Changes to a minibinder against a DUF2018 protein

The target was a DUF2018 domain-containing protein from unclassified Sulfurimonas, possibly a single domain of it.

Target sequence: MYGIFEDEDDIFMGSPKSKFLEIVYNANRNIAEAELLQMVERIAALELLLEERGVDADELERLLKTLVFEKAAEIDVATKNIYMDTVGKILSQSE

Starting binder: DEERFKLKMEALDWLEEFFEEQAEAEEEAGIKSKSYVNRYNKLIKYLNKMIAKYPEGSEERKQLEAKKAELKEQYEEIQKRRKERQ

In silico complex, binder last:
Amino acid sequence: MYGIFEDEDDIFMGSPKSKFLEIVYNANRNIAEAELLQMVERIAALELLLEERGVDADELERLLKTLVFEKAAEIDVATKNIYMDTVGKILSQSE
Amino acid sequence: DEERFKLKMEALDWLEEFFEEQAEAEEEAGIKSKSYVNRYNKLIKYLNKMIAKYPEGSEERKQLEAKKAELKEQYEEIQKRRKERQ
Repeated sequence: MYGIFEDEDDIFMGSPKSKFLEIVYNANRNIAEAELLQMVERIAALELLLEERGVDADELERLLKTLVFEKAAEIDVATKNIYMDTVGKILSQSE
Repeated sequence: DEERFKLKMEALDWLEEFFEEQAEAEEEAGIKSKSYVNRYNKLIKYLNKMIAKYPEGSEERKQLEAKKAELKEQYEEIQKRRKERQ
């Protein structure tokens, strides 16, 4: 029962989410914080660009909900690619 | 700091495997974007920054250069594979 019937992705070492979190937790605090703050700034900039193109916050939220259901596989790939990029950035800044 | 370098190399091993897996997942999902090119260029940029922190001839630098060469080979194989499918 335990571990046999559950979530095989979390059982095996090297899952993208688990490895991403491990690296972030073990990184230099200042480096990890800088990467988080950069992510916040990037999201804000993307939202401003969308507003300039006529997509306000309510429309964006609706579009995002639809996209998550309709393109789950693409979102999963894109999410994991961001994990990889963030790990690479952290490693490149580590002493 | 040998321990920190060992952790970096373990993470790079994971990134290398994952780079291949992500390219395969995109192909299986029918995703035709060239986002893997952008990923490769970023990973090389990060590796170059890591390499620059170690003296020429150091064991650490040799291992990082080898990882970079491996990633390049993987990238070229992905390119060939995707061109043959188009």

All structures and effects on binding described here were computed, and however plausible, none was measured.

Round 1 applied Y46->H/M50->F to the starting binder, the initial reference. The predicted effect on binding was detrimental. On the binder's second helix, Y46 had hydrogen-bonded to target D85 and lain along G88, K89 and S92, while M50 rested against L91 and S92. The variant could not be placed reliably. A shorter ring at 46 or a stiffer side chain at 50 might have spoiled the fit.

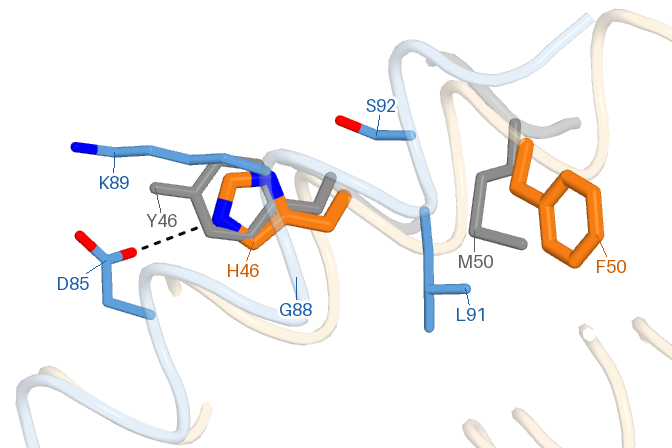
Y46->H/M50->F beside target D85, G88, K89, L91 and S92, with old side chains gray, new ones orange and target residues blue. Throughout, dashed lines are the polar contacts of just the one model drawn; the discussion ignores those that don't recur across predictions.

In round 2, the R4->D/L43->M substitutions were predicted to be neutral for affinity. Binder R4, on the first helix, had only grazed target E95, and D4 made no lasting contact. M43 touched target M84 as leucine had, so one greasy side chain apparently stood in for another. The reference was unchanged.

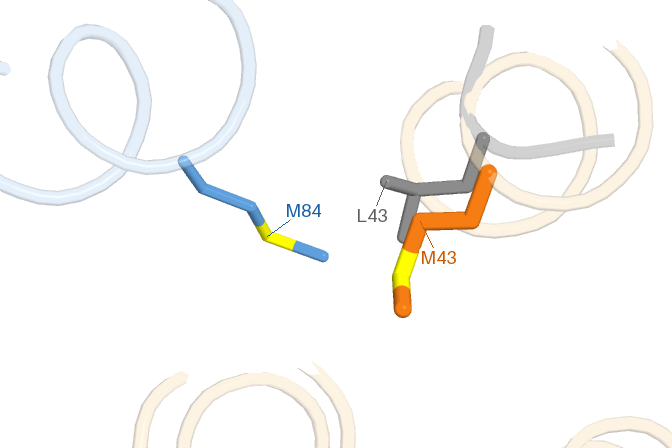
L43->M next to target M84.

The L15->K variant of round 3, modelled with the target, seemed a far weaker binder. L15, in the middle of the first helix, had nestled against target M84 and V87, and with lysine no dependable binding position emerged. Burying a charge against these nonpolar side chains was probably costly.

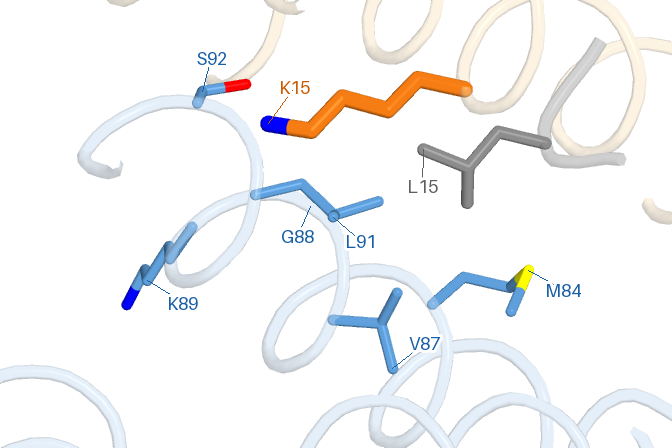
L15->K with target M84, V87, G88, K89, L91 and S92.

With K8->Y/L43->V in round 4, predicted affinity fell. Binder K8 had hydrogen-bonded to the backbone of target S94 and E95, at the chain's end, and L43 had touched target M84. The variant's placement was uncertain. Tyrosine lacked lysine's flexible, charged tip and valine had less reach than leucine, so either could have been responsible.

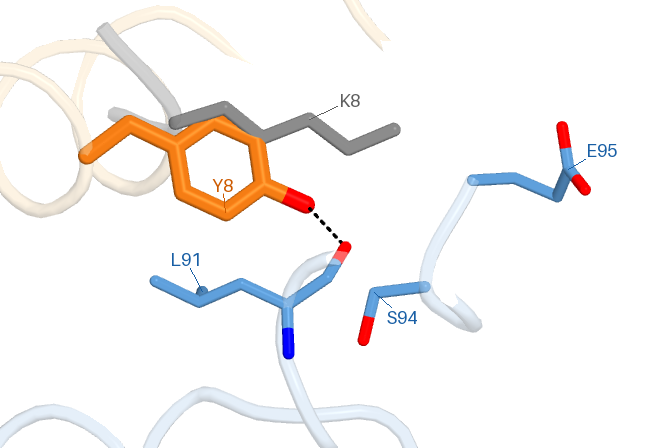
K8->Y near target L91, S94 and E95.

In round 5, the computed effect of F18->Y was neutral. On the first helix, F18 had met target P16, K80 and M84, and tyrosine kept P16 and M84 while trading K80 for S15. Target M84 also gained binder W14 as a neighbor and lost F19. The added hydroxyl found no hydrogen bond to the target, and the change was not kept.

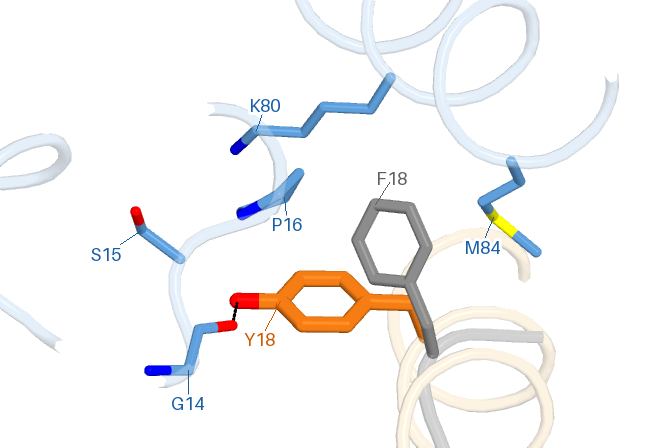
F18->Y among target G14, S15, P16, K80 and M84.

The K49->R substitution of round 6 was predicted to make no difference to affinity. Binder K49 had leaned on target S92, and arginine added a hydrogen bond to it, while binder E17 reached target M13. The new bond may have been worth little more than the bonds to water it replaced. The starting binder remained the reference.

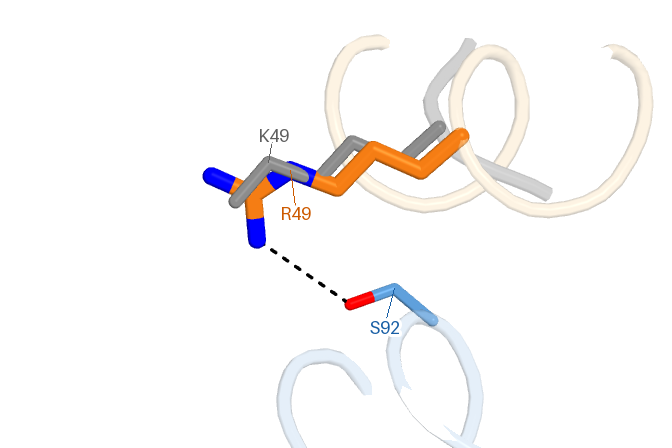
K49->R beside target S92.

In round 7, the modelled R39->L variant appeared to bind more strongly. R39, on the second helix, had hydrogen-bonded to target N81 and touched M84. Leucine gave up that bond but fitted against N81, M84 and D85. Binder S35 took over hydrogen bonding to N81, and F19 eased away from M84. A compact nonpolar side chain plausibly suited the edge of the methionine patch better than a long charged one. This variant became the reference.

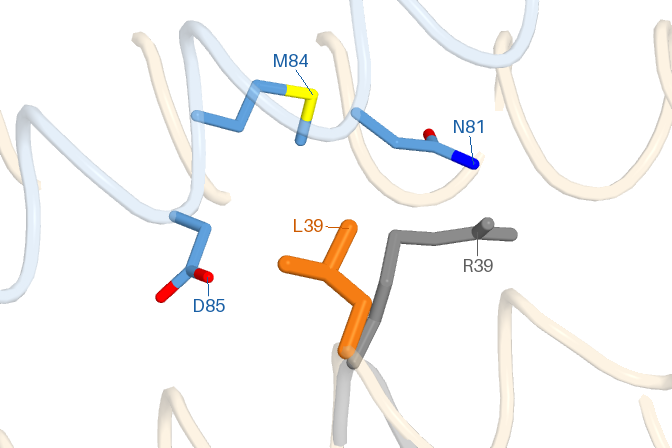
R39->L against target N81, M84 and D85.

With L12->K/F19->W in round 8, expected affinity dropped sharply. On the first helix, L12 had covered target L91, whereas F19 only brushed M84. The modelling did not settle on a complex. Charge beside L91 or crowding by the larger tryptophan could each have explained the loss.

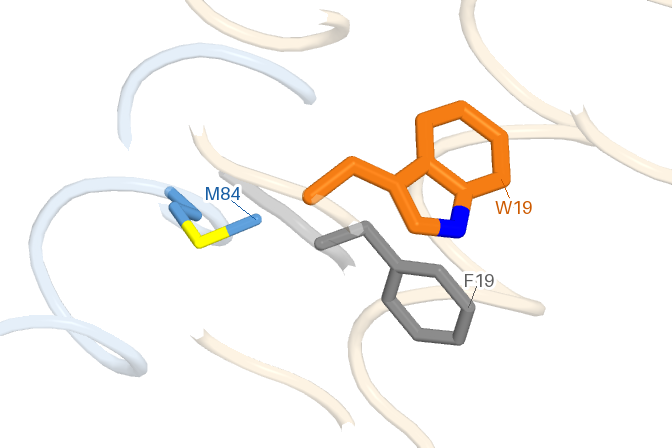
F19->W near target M84.

In round 9, the predicted effect of Y46->K was strongly detrimental. The tyrosine had bonded to target D85 and spread across G88, K89 and S92, and the lysine variant had no trustworthy placement. Although lysine could in principle pair with D85, it offered no flat ring to cover the surface left open by the glycine, and it put a like charge near K89.

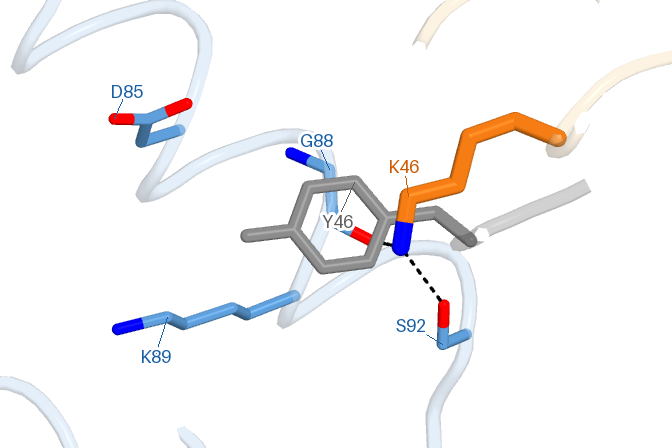
Y46->K with target D85, G88, K89 and S92.

The I31->K substitution of round 10 reduced predicted affinity. I31, in the loop between the binder's helices, had rested on target E74 and V77. Lysine formed a salt bridge with E74 but lost V77. Elsewhere, binder K8 engaged target S94 and E95, and W14 reached I23. Even with these gains, the ion pair apparently did not repay the lost nonpolar contact.

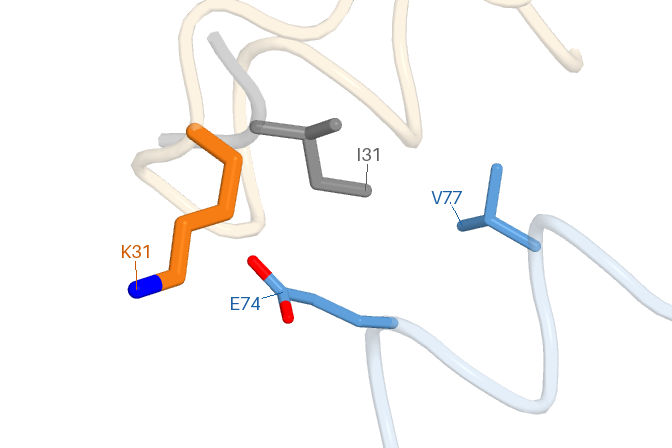
I31->K beside target E74 and V77.

Round 11 tested L15->F/K42->E, and the variant looked a much weaker binder in the model. L15 had fitted against target M84 and V87, and K42, on the second helix, had formed a salt bridge with target D85. No reliable complex was obtained. Phenylalanine may have been too bulky, and glutamate would be expected to repel D85, but the pair could not separate these causes.

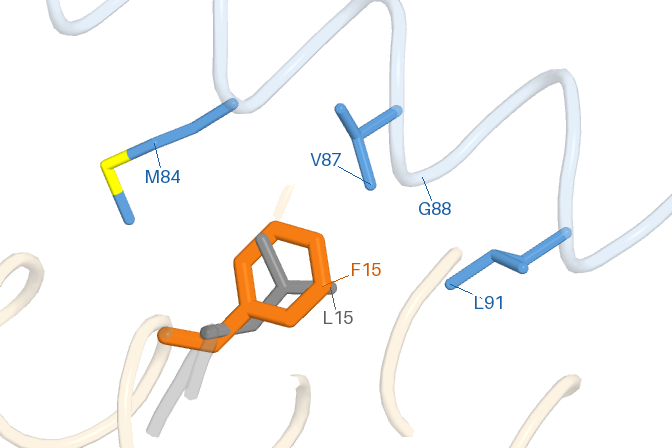
L15->F among target M84, V87, G88 and L91.

With K42->L in round 12, computed affinity declined. The salt bridge to target D85 disappeared, and leucine hardly reached that residue. Binder Q22 also lost its hydrogen bond to target N81, while K8 gained contact with S94. The result suggested that a positive charge at 42 was useful opposite the aspartate.

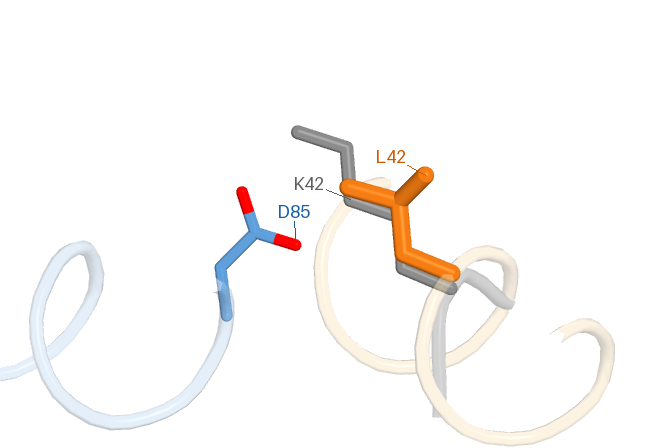
K42->L next to target D85.

In round 13, the effect of L15->Q/Y46->R on modelled binding was highly unfavorable. The changes replaced the leucine against target M84 and V87 with a polar amide, and the tyrosine spanning target D85 to S92 with a flexible cation. The variant's position on the target was unresolved. Both sites had already fared badly with lysine, so either change might have sufficed.

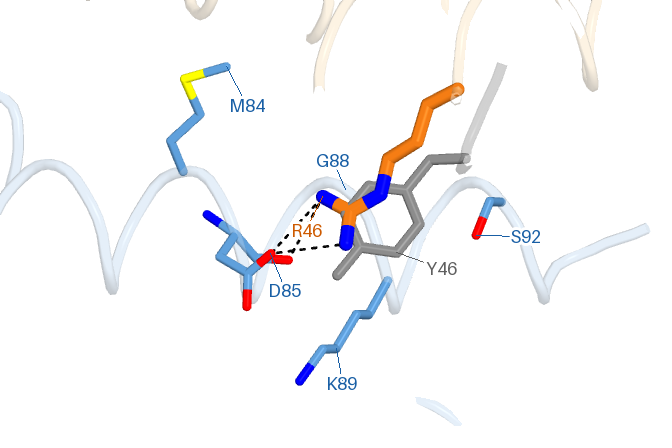
Y46->R with target M84, D85, G88, K89 and S92.

The M50->R substitution of round 14 greatly lowered predicted affinity. Binder M50 had lain against target L91 and S92, and the arginine variant found no convincing fit. A charged group was probably a poor cover for L91, where methionine had supplied a pliable nonpolar chain.

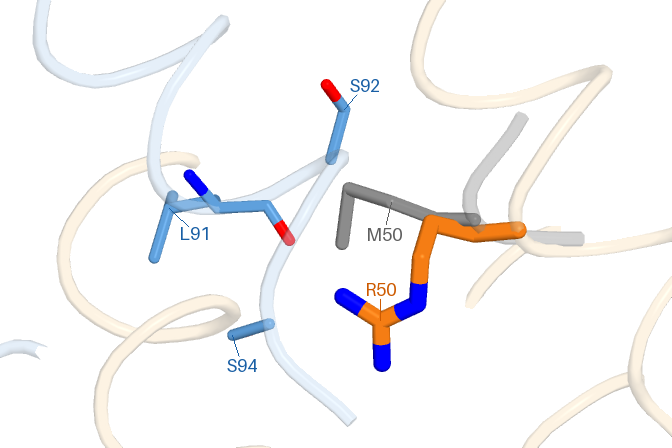
M50->R, laid onto the earlier design's pose, near target L91, S92 and S94.

In round 15, the variant carrying K8->Y alone was modelled as a far weaker binder. In this reference, K8 only skimmed target L91, S94 and E95, and tyrosine made fuller contact with L91 and S94. Further along the helix, however, binder Q22 lost its hydrogen bonds to target N81 and the V77 backbone, and its contact with K80. The ring may have shifted the helix, since the local contacts did not explain so large a loss.

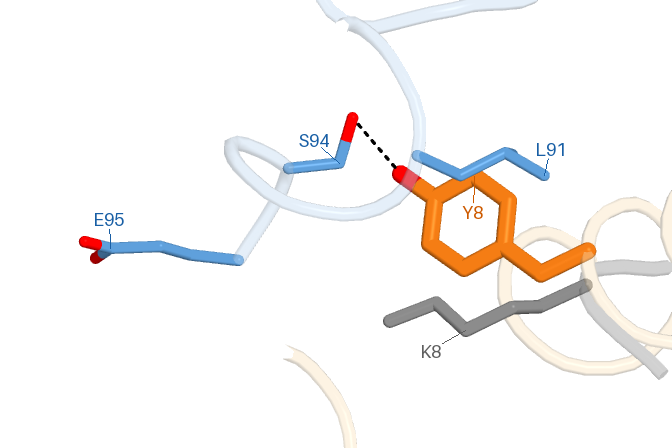
K8->Y beside target L91, S94 and E95.

With L39->H in round 16, predicted affinity went down. Histidine kept leucine's contacts with target N81, M84 and D85 and added a hydrogen bond to D85. Binder F19 and L43 gained target M84, and E26 replaced S35 in bonding to N81. Binder Y46, meanwhile, lost its hydrogen bond and contact with D85. Histidine seemed to have taken the aspartate from a more valuable partner, and L39 stayed.

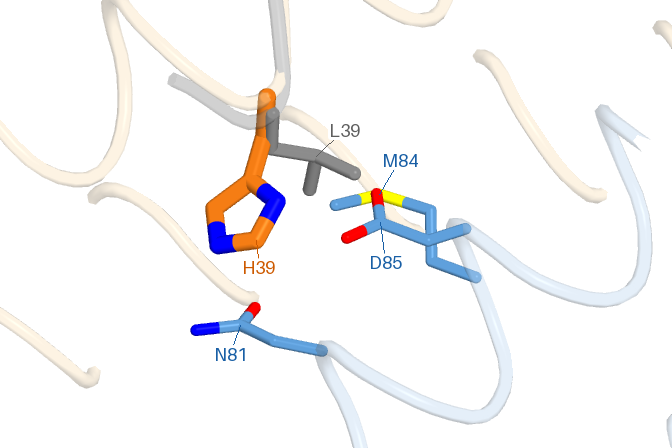
L39->H against target N81, M84 and D85.

In round 17, the computed effect of W14->F/S35->P was favorable. On the first helix, W14 had touched target P16, K19, M84 and V87, and the smaller phenylalanine sat against S15, P16 and K19. S35 had hydrogen-bonded to target N81, which proline only grazed. The contacts did not account for the gain. Proline may have steadied the start of the second helix, or the smaller ring may have seated more easily. Both changes entered the reference.

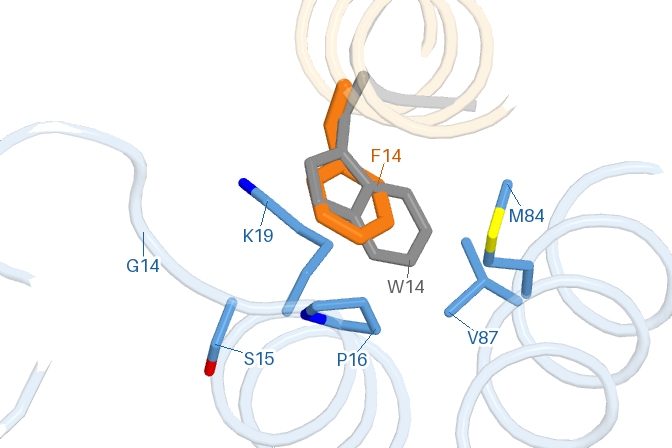
W14->F among target G14, S15, P16, K19, M84 and V87.

The Y46->F substitution of round 18 was predicted to cut affinity severely. Phenylalanine still lay along target D85, G88, K89 and S92, and binder K8 gained contact with S94, but the hydrogen bond to D85 was gone. Since only the hydroxyl had been removed, that bond was the likely reason, consistent with the losses for every other variant at 46.

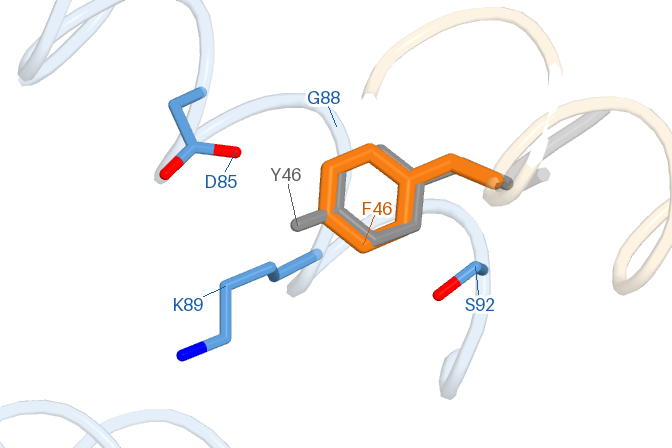
Y46->F with target D85, G88, K89 and S92.

In round 19, the F18->L variant, modelled on the target, seemed a stronger binder. F18 had been touching target S15, P16 and M84, and leucine exchanged S15 for K80. Binder A11 and F14 reached target I23, and K8 bonded to the E95 backbone. Contact was lost between binder F14 and target S15 and between binder K42 and D85, though the salt bridge survived, and Q22 lost its bond to N81. A smaller side chain than either ring tried here may have let the first helix settle closer. The change was kept.

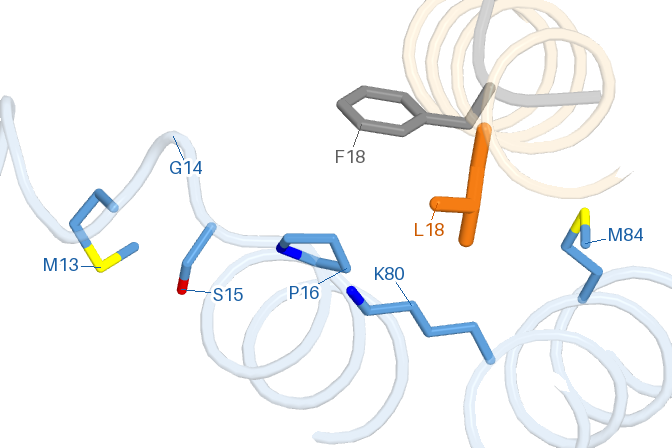
F18->L among target M13, G14, S15, P16, K80 and M84.

The best design overall carried W14->F/F18->L/S35->P/R39->L. It was predicted to bind far better than the starting binder, with a confidently modelled interface.

Final binder: DEERFKLKMEALDFLEELFEEQAEAEEEAGIKSKPYVNLYNKLIKYLNKMIAKYPEGSEERKQLEAKKAELKEQYEEIQKRRKERQ

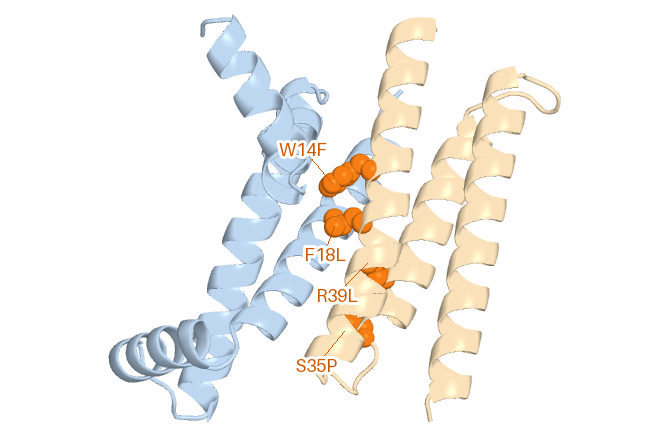
The whole final complex, with the target pale blue, the binder pale orange and side chains differing from the start as orange spheres.

Taken together, the predictions favored nonpolar cover along the target's C-terminal helix: binder L15 on M84 and V87, L12 and M50 on L91, and I31 on V77. Leucine was preferred at binder positions 18 and 39, on either side of target M84. F14, facing target P16, K19 and I23, and P35 were supported only as a pair. The key polar site was target D85, which favored a hydrogen bond from binder Y46 and a salt bridge from K42. At the target's tail, binder K8 and K53 bonded to the backbone, although K53 was never varied.

The predictions argued against lysine at binder positions 15 and 31, arginine at 50, tyrosine at 8, loss of the positive charge at 42, and any tested replacement of Y46, even phenylalanine. New hydrogen bonds or salt bridges brought no predicted benefit at 31, 39 or 49, and came with losses where they displaced a nonpolar contact or the tyrosine's bond to target D85.